Reading an antibody interface with a YdeI/OmpD-associated protein

The target is a YdeI/OmpD-associated family protein from Actinomycetes: MRGRHLLGLSNANRQAAGVAIGDEVEVEVELDTQPRVVVEPPDFARALDDDPVARAAYDGLAYSRKREHVRAIESAKSPDTRRRRIEKAIATLRD

The starting binder is an antibody Fv: VH: QVQLVQSGAEVKKPGASVKVSCKASGYTFTDDIMHWVRQAPGQGLEWMGYILPDTGNTNYHQNFKDRVTMTRDTSISTAYMELSRLRSDDTAVYYCARSSLGYDEDERSPPWGQGTTVTVSS VL: DIVMSQSPSSLSASVGDRVTITCKSSQSIEDDYDGIQDLAWYQQKPGKSPKLLIYWGSNRASGVPDRFSGSGSGTDFTLTISSLQPEDFATYYCQQNHDDITFGQGTKLEIK

The two are predicted to dock like this:
């Protein structure tokens, strides 16, 4: 294992995500001793996998830096802007 | 070379539906966004919405969302726009247009289809 | 919708003139992530489909003559034709893609 999970924390996060407002449910799926992981959007993952230099640089980033890239991509208001932000992320990662 | 070829002119009565096709060639159809834009006689350009050919996901302008359906058939690289409950003010030329989002700036000159004239008259 | 207002609605000019068309948006169309202007300019000749001239506010599309240039930022944008040619008779549209897509109402350019 490369020490990260594509779905990371998914069992705990799935249960928490299903809790309705106004219901308190204590859910412990597993003890969370693993590093936090950022779920890669499929299109970003494909762009990273197509560029080994960018992939290596991204994999070496801290959690907070990975999250910044993903949030910028996911917050795009149009698919045109989303693709442009992916292109920029790849270019930034290549230096 | 990139081409978008649209179906022929249509004459419709109010209340009918029209389905315009847009066949793409010269690029990978699922790589780019397909927009639909119309132009009433003597008027400006009006964006209707887009479809993502790879997923079929759509985004419709508010003015059309209750009457427009955009679809595609990836096996023949063709996008479709269907407009229902036609009115006389739907008379326009309807265009498909590819949104160029490639990594190279030279690929940002998107083609437009030749246009499809739809006439709605009683 | 983001409203795009073009000025003038029409103009006449002579071959060789410098022509300026303006476009104002009802809100900033600068991308808040990368600073790119979400503005394009199109040329449309009678009976033809629109043709992209300028994207991202100032970038010339492939094959567009260098007499065409775009400038501006935020809400105020300008298309300039530095030396008007007979083939530049057309209607020009600005377009934003910051939030959905809207076009300006068009500027009809007639050659004297």
């Amino acid at each position: 294992m490369r020490g990260r999970h594509l779905l990371g924390l998914s069992n705990a996060n799935r249960q928490a995500a299903g809790v309705a407002i106004g219901d308190e449910v204590e859910v412990e799926v597993e003890l969370d001793t693993q590093p936090r992981v950022v779920v890669e959007p499929p299109d970003f993952a494909r762009a990273l996998d197509d560029d080994p230099v960018a992939r290596a640089a991204y994999d070496g980033l801290a959690y907070s830096r990975k999250r910044e890239h993903v949030r910028a991509i996911e917050s795009a208001k149009s698919p045109d802007t989303r693709r442009r932000r992916i292109e920029k992320a790849i270019a930034t990662l290549r230096d | 070379q990139v081409q978008l070829v649209q179906s022929g002119a249509e004459v419709k009565k109010p209340g009918a539906s029209v389905k315009v096709s847009c066949k793409a060639s010269g690029y990978t159809f699922t790589d780019d966004i397909m927009h639909w834009v119309r132009q009433a006689p003597g008027q400006g350009l009006e964006w209707m919405g887009y479809i993502l050919p790879d997923t079929g996901n759509t985004n419709y302008h508010q003015n059309f969302k209750d009457r427009v359906t955009m679809t595609r058939d990836t096996s023949i690289s063709t996008a479709y726009m269907e407009l229902s409950r036609l009115r006389s003010d739907d008379t326009a030329v309807y265009y498909c247009a590819r949104s160029s989002l490639g990594y190279d700036e030279d690929e940002r000159s998107p083609p437009w289809g030749q246009g499809t004239t739809v006439t709605v008259s009683s | 919708d983001i409203v795009m207002s073009q000025s003038p609605s029409s103009l006449s000019a002579s071959v060789g003139d410098r022509v300026t068309i303006t476009c104002k948006s009802s809100q900033s169309i600068e991308d808040d992530y990368d600073g790119i202007q979400d503005l394009a300019w199109y040329q449309q000749k009678p009976g033809k489909s629109p043709k992209l001239l300028i994207y991202w506010g100032s970038n010339r599309a492939s094959g567009v003559p260098d007499r065409f240039s775009g400038s501006g930022s935020g809400t105020d944008f300008t298309l300039t034709i530095s030396s008007l040619q007979p083939e530049d008779f057309a209607t020009y549209y600005c377009q934003q893609n910051h939030d959905d897509i809207t076009f300006g109402q068009g500027t009809k350019l007639e050659i004297k």

All structures and outcomes here come from a prediction model, and real binding may differ. Numbering runs sequentially along each chain. Binder residues carry a VH or VL label, and unlabelled residues belong to the target.

The site is mostly helical and rich in charge. VL faces a basic patch: VL Asp31, Asp32, Asp34 and Asp38 form salt bridges with the target's Arg84 and Arg85, while VL Tyr33 lies against Ala72 and Arg85. VH Ile33, Tyr50 and Leu52 gather around the target's Pro79. Nearby, VH Asp32 pairs with Arg83, and the third VH loop reaches Asp80 and Glu87. Each trial is compared with the working design, meaning the best so far, and only improvements are carried forward.

Trial 1 looks at valine in place of VH Ile33, arginine in place of VH Tyr103 and valine in place of VL Ile29. The predicted call is no real change in binding. The pose shifts, and the shorter VH Val33 keeps Pro79 but loses Asp80. VH Arg103 turns packing against Glu87 into a salt bridge, yet also brings positive charge near Arg83, so gains and costs may cancel. VL position 29 has no steady contact either way.

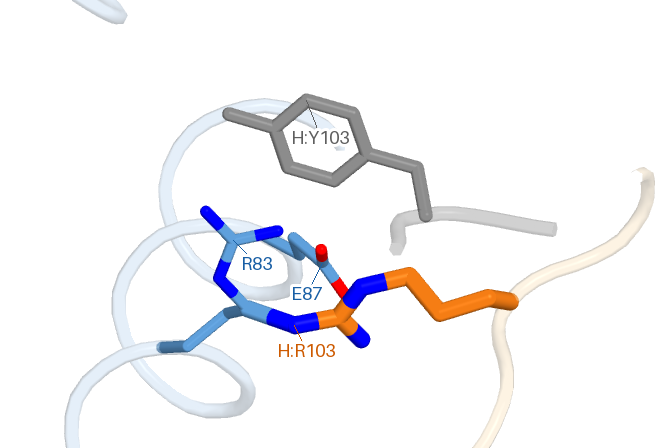
Arginine (orange) in place of VH Tyr103 (gray) is shown with target Arg83 and Glu87 (blue), with the old binder laid onto the new pose. The close-ups each come from a single predicted structure, whose polar contacts are dashed; the text counts only contacts that most of the models share.

In trial 2, the change to tryptophan in place of VL Asp31 and valine in place of VL Tyr33 is predicted to hurt binding. It removes a carboxylate that bridges Arg84 and Arg85, along with the ring covering Ala72 and Arg85. The model cannot place the variant confidently, so its new contacts are unknown, and either mutation could be responsible.

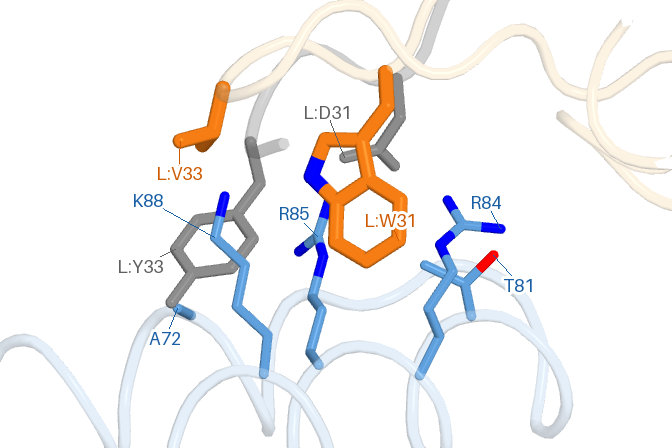
Tryptophan in place of VL Asp31 and valine in place of VL Tyr33 are overlaid on the earlier pose near target Ala72, Arg84 and Arg85.

For trial 3, introduce tyrosine in place of VH Ile33 and phenylalanine in place of VL Asp31, and what you get is a predicted decline in binding. No reliable pose emerges. Plausibly the tyrosine crowds Pro79 and Asp80, where isoleucine fits, or the uncharged phenylalanine is a poor substitute between two arginines.

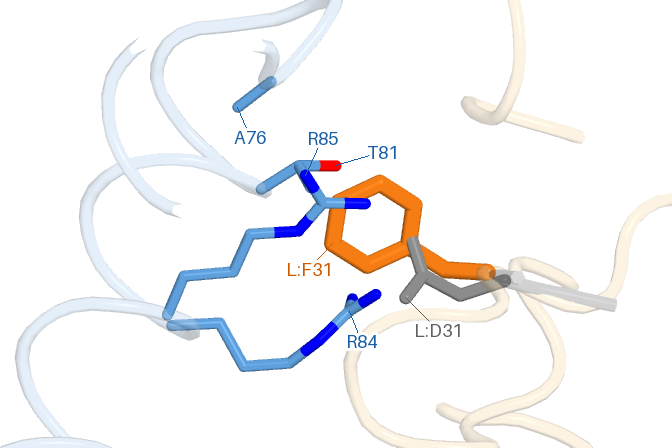
Phenylalanine in place of VL Asp31 is overlaid on the earlier pose near target Arg84 and Arg85.

In trial 4, the model suggests that arginine in place of VL Tyr33 with threonine in place of VL Asn97 leaves affinity lower than before. The asparagine only grazes Ser78, Asp80 and Thr81, whereas the tyrosine rests on Arg85. A positive charge beside that arginine could be repelled, though the new pose is too uncertain to show it.

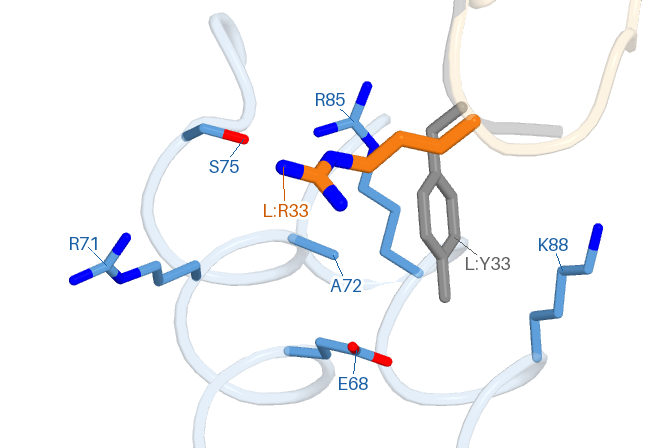
Arginine in place of VL Tyr33 is overlaid on the earlier pose near target Ala72, Arg85 and Lys88.

The trial 5 variant, with serine in place of VH Tyr50 and asparagine in place of VH Leu101, is expected to bind about as well. Serine gives up most of the packing on Pro79, while asparagine stays against Asp80. As the pose shifts, VH His35 gains a hydrogen bond to Asp80, VH Asp54 a salt bridge to Arg46, and VL Asn97 a backbone hydrogen bond to Ser78. These polar gains may just offset the lost ring.

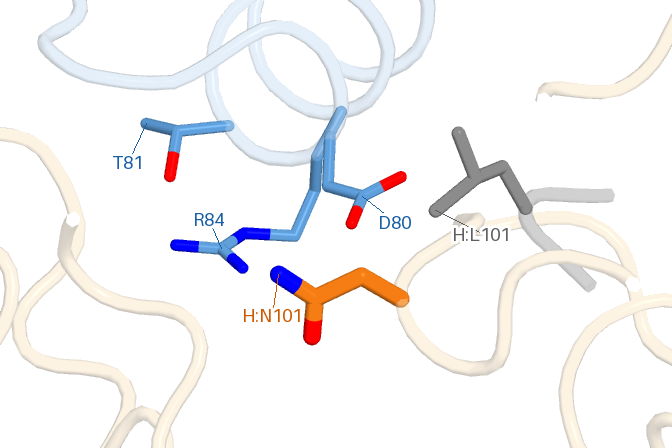
Asparagine in place of VH Leu101 is shown with target Asp80, Thr81 and Arg84, with the old binder laid onto the new pose.

Trial 6 alters the binder with isoleucine in place of VH Tyr50 and tyrosine in place of VL Asp99. Its predicted grip is loosened, and the complex cannot be modelled with confidence. Trial 5 tolerates losing the ring at VH position 50, so that loss alone is a weak explanation. The branched isoleucine may fit poorly by Pro79, or the aspartate's charge may matter near Lys77 despite their faint contact.

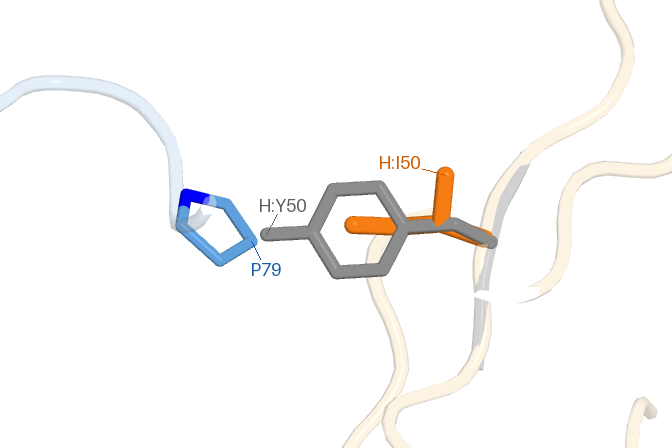
Isoleucine in place of VH Tyr50 is overlaid on the earlier pose near target Pro79.

Trial 7 looks at tyrosine in place of VH Leu52, serine in place of VL Asp32 and tryptophan in place of VL Asp34. The predicted call is reduced binding. The acids that pair with Arg85 and Arg84 are gone, and a larger side chain replaces the leucine on Pro79. Poorer charge complementarity is a reasonable inference, but there is no dependable pose to check it against.

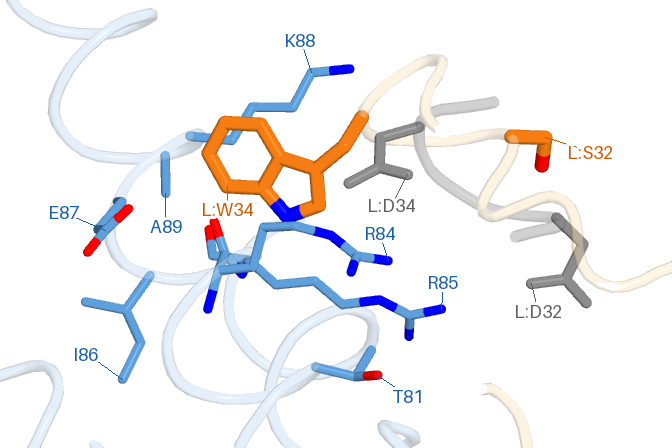
Serine in place of VL Asp32 and tryptophan in place of VL Asp34 are overlaid on the earlier pose near target Arg84, Arg85 and Lys88.

In trial 8, the change to arginine in place of VH Asp32, histidine in place of VL Asp34 and leucine in place of VL Ile36 hurts modelled binding. The first mutation reverses the charge facing Arg83, which probably turns attraction into repulsion. The others remove an acid and reshape a hydrophobic contact at Arg84. Where the new side chains settle is unresolved.

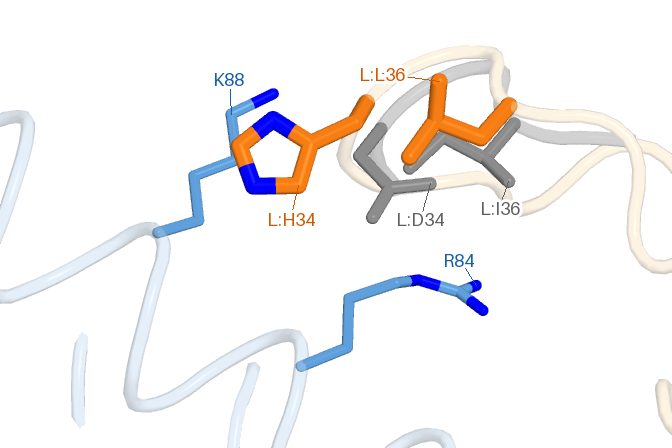
Histidine in place of VL Asp34 and leucine in place of VL Ile36 are overlaid on the earlier pose near target Arg84 and Lys88.

For trial 9, introduce asparagine in place of VH Tyr50, arginine in place of VH Asp104 and aspartate in place of VH Glu107, and you get a predicted improvement in binding. VH Arg104 forms a salt bridge with Glu87, where the like-charged aspartate has no steady contact. VH Asn50 only brushes Pro79, and VH position 107 still has no regular partner. The pose shifts, adding hydrogen bonds from VH His35 to Asp80 and, through the backbone, from VL Asn97 to Ser78. The new charge pair is an appealing explanation, but the trial does not isolate it. All three mutations enter the working design.

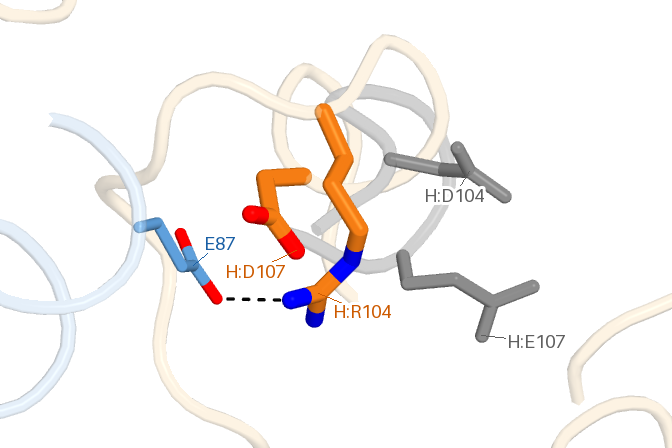
Arginine in place of VH Asp104 and aspartate in place of VH Glu107 are shown with target Glu87.

In trial 10, the model suggests that threonine in place of VL Asp31 with glutamine in place of VL His98 leaves affinity about where it was. Threonine loses both arginine salt bridges, and VL Tyr33 slips off Lys88. The glutamine, like the histidine, only skims Lys77 and Ser78. Other residues appear to compensate: VL Asp32 picks up Arg84, VL Asn97 hydrogen bonds to Asp80, and VH Tyr103 reaches Ala91. Even a double salt bridge can be dispensable when a neighbouring acid is available.

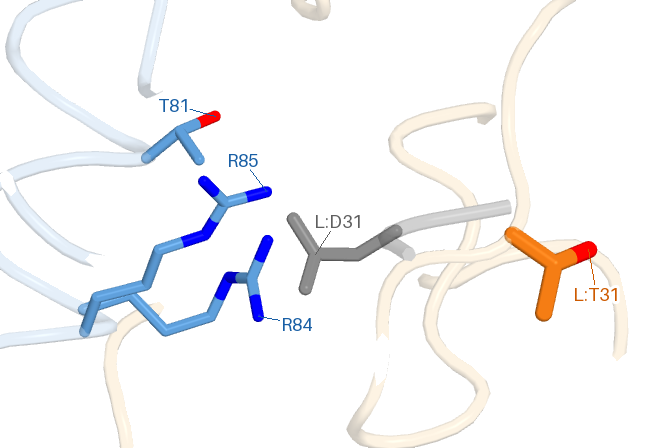
Threonine in place of VL Asp31 is shown with target Thr81, Arg84 and Arg85.

The trial 11 variant, with phenylalanine in place of VH Leu52, glutamate in place of VH Asp54 and glycine in place of VH Arg104, is predicted to bind far worse. In the working design these positions meet Pro79, Arg46 and Glu87, respectively. Glycine removes a salt bridge and may slacken the loop, while the two larger side chains may disturb the fit. Without a trustworthy pose, these remain possibilities.

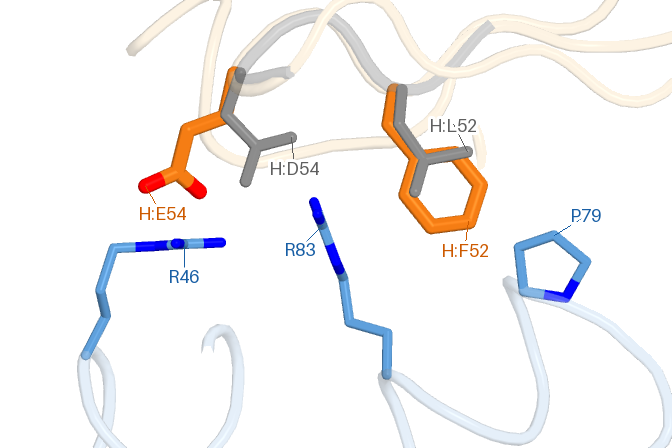
Phenylalanine in place of VH Leu52 and glutamate in place of VH Asp54 are overlaid on the earlier pose near target Arg46, Pro79 and Arg83.

Trial 12 alters the binder with glycine in place of VH Tyr103 and isoleucine in place of VL Tyr33. Its computed grip is loosened. In the working design, the VH ring lies across Arg84, Glu87 and Lys88, and the VL ring across Ala72, Arg85 and Lys88. Flat rings pack well against the long stems of charged side chains, so losing that surface is a likely cost, although the new contacts are uncertain.

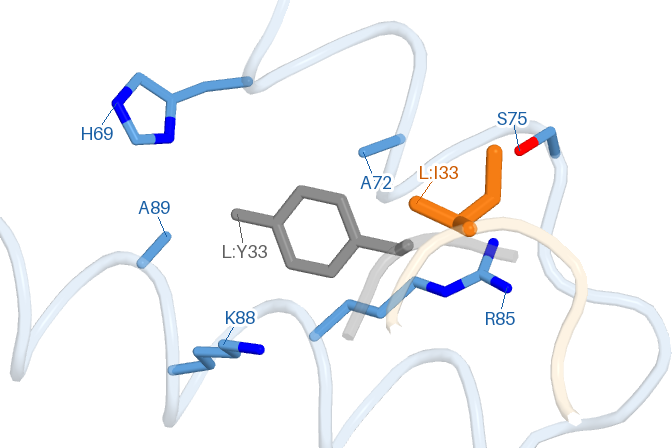
Isoleucine in place of VL Tyr33 is shown with target Ala72, Arg85 and Lys88.

Trial 13 looks at leucine in place of VL Asp31, glutamine in place of VL Ile36 and tyrosine in place of VL Ile101. The predicted call is reduced binding, with no clear placement on the target. Trial 10 suggests that the lost aspartate need not be the cause. A greasy leucine among charges, weaker packing on Arg84, or a bulky ring where isoleucine just reaches Asp80 could each contribute.

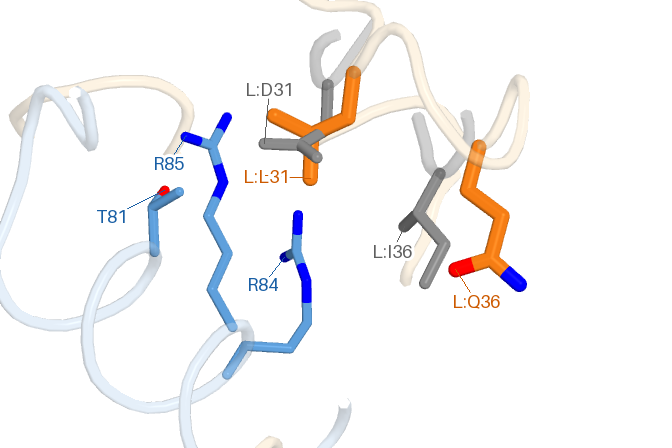
Leucine in place of VL Asp31 and glutamine in place of VL Ile36 are overlaid on the earlier pose near target Thr81, Arg84 and Arg85.

In trial 14, the change to tryptophan in place of both VH Ile33 and VL Asp38, with asparagine in place of VL Asp99, is predicted to hurt binding severely. Two very large rings replace compact side chains that meet Pro79, Asp80 and Arg84, and a negative charge near Lys77 disappears. Crowding at the centre of the site is plausible, but no convincing pose confirms it.

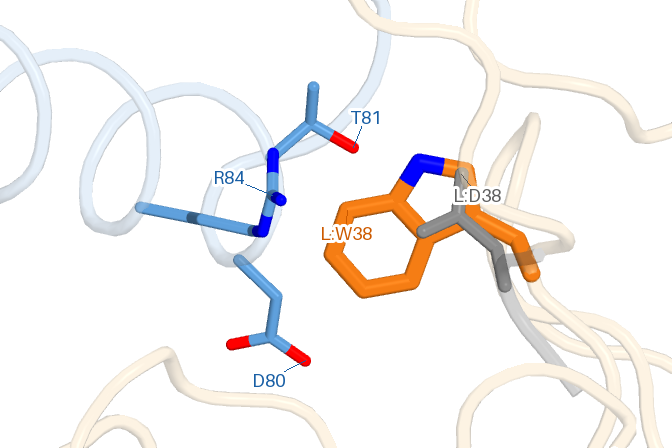
Tryptophan in place of VL Asp38 is shown with target Asp80, Thr81 and Arg84.

For trial 15, introduce valine in place of VL Tyr33 and aspartate in place of VL His98, and you get an expected improvement in binding. The aspartate turns a glancing contact with Lys77 into a salt bridge. Valine keeps Ala72 and Arg85 but loses Lys88. Elsewhere, VL Asn97 settles against Asp80 and VL Trp56 leaves Arg84. The new charge pair may outweigh the lost packing, though neither mutation is tested alone. Both join the working design.

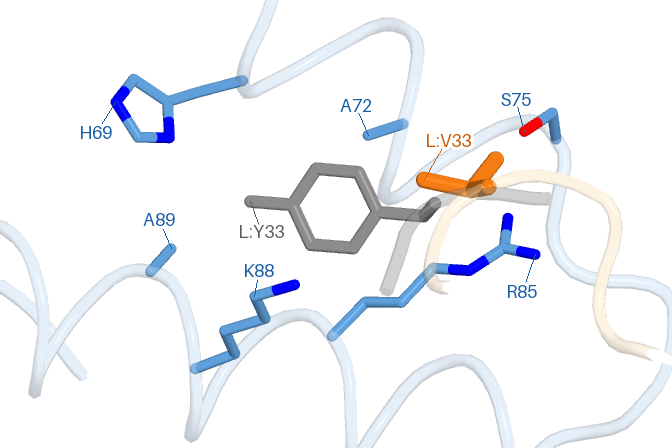
Valine in place of VL Tyr33 is shown with target Ala72, Arg85 and Lys88.

In trial 16, the model suggests that tyrosine in place of VL Val33 with alanine in place of VL Asp38 leaves affinity higher than before. The restored ring regains Lys88 and adds a hydrogen bond to His69. Alanine scarcely reaches Arg84, which loses its salt bridges to VL positions 38 and 34. VL Asn97 trades its backbone hydrogen bond with Ser78 for bonds with Thr81 and Arg84, and VH Arg98 comes close to the like-charged Arg83. Better packing and hydrogen bonding seem to outweigh the electrostatic costs, and both mutations are kept.

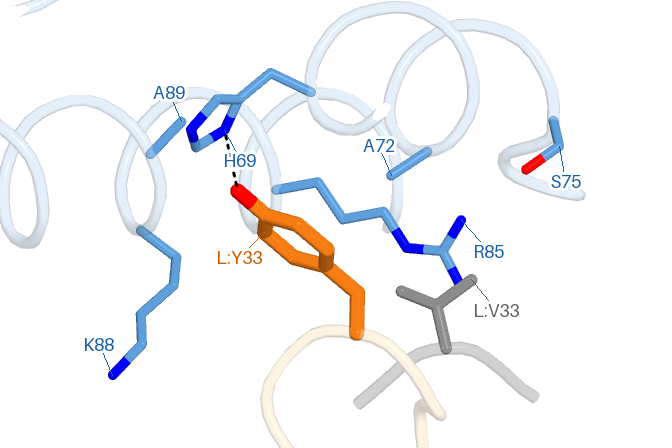
Tyrosine in place of VL Val33 is shown with target His69, Ala72, Arg85 and Lys88.

The trial 16 design is the best overall, and its sequence is: VH: QVQLVQSGAEVKKPGASVKVSCKASGYTFTDDIMHWVRQAPGQGLEWMGNILPDTGNTNYHQNFKDRVTMTRDTSISTAYMELSRLRSDDTAVYYCARSSLGYREDDRSPPWGQGTTVTVSS VL: DIVMSQSPSSLSASVGDRVTITCKSSQSIEDDYDGIQALAWYQQKPGKSPKLLIYWGSNRASGVPDRFSGSGSGTDFTLTISSLQPEDFATYYCQQNDDDITFGQGTKLEIK

It differs from the start by VH Asn50, VH Arg104, VH Asp107, VL Ala38 and VL Asp98. It is predicted to bind far better than the starting design, with moderate confidence in the modelled interface.

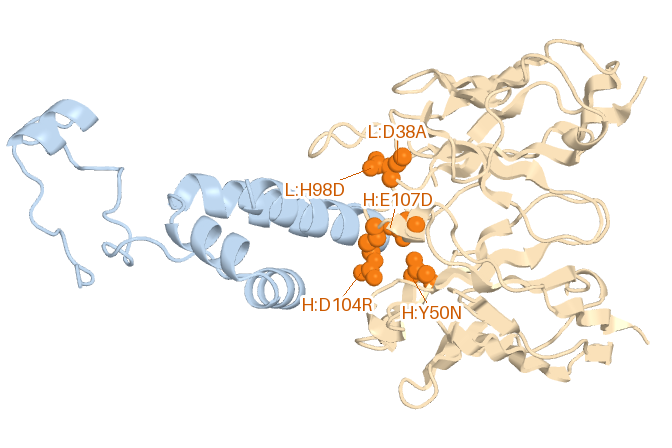
The whole final complex shows the target in pale blue, the binder in pale orange and the side chains that differ from the start as orange spheres.

Against this target, the predictions favor acids facing the basic residues: VH Asp32 and VH Asp107 at Arg83, VH Asp54 at Arg46, VL Asp31 and VL Asp32 at Arg85, and VL Asp98 at Lys77. Salt bridges are not all needed, however. The best design holds Arg84 through packing by VL Ile36 and VH Tyr103 and a backbone hydrogen bond with VL Asn97. Its VH Arg104 no longer pairs with Glu87 and sits near Arg83, while VH Asp107 lies near Glu87, so the charge match in that loop is imperfect.

The predictions also favor medium-sized aliphatic side chains at VH positions 33 and 52 around Pro79, a hydrogen bond from VH His35 to Asp80, and tyrosines at VH position 103 and VL position 33 along the helix, although valine can serve at the latter. VH position 50 and VL position 38 can be small. Judging from mutations made in combination, the things to avoid are bulky rings at VH positions 33 and 52 or VL position 38, large hydrophobic residues at VL position 31, rings in place of VL Asp34, and positive charge at VH position 32 or VL position 33, directly opposite the target's arginines.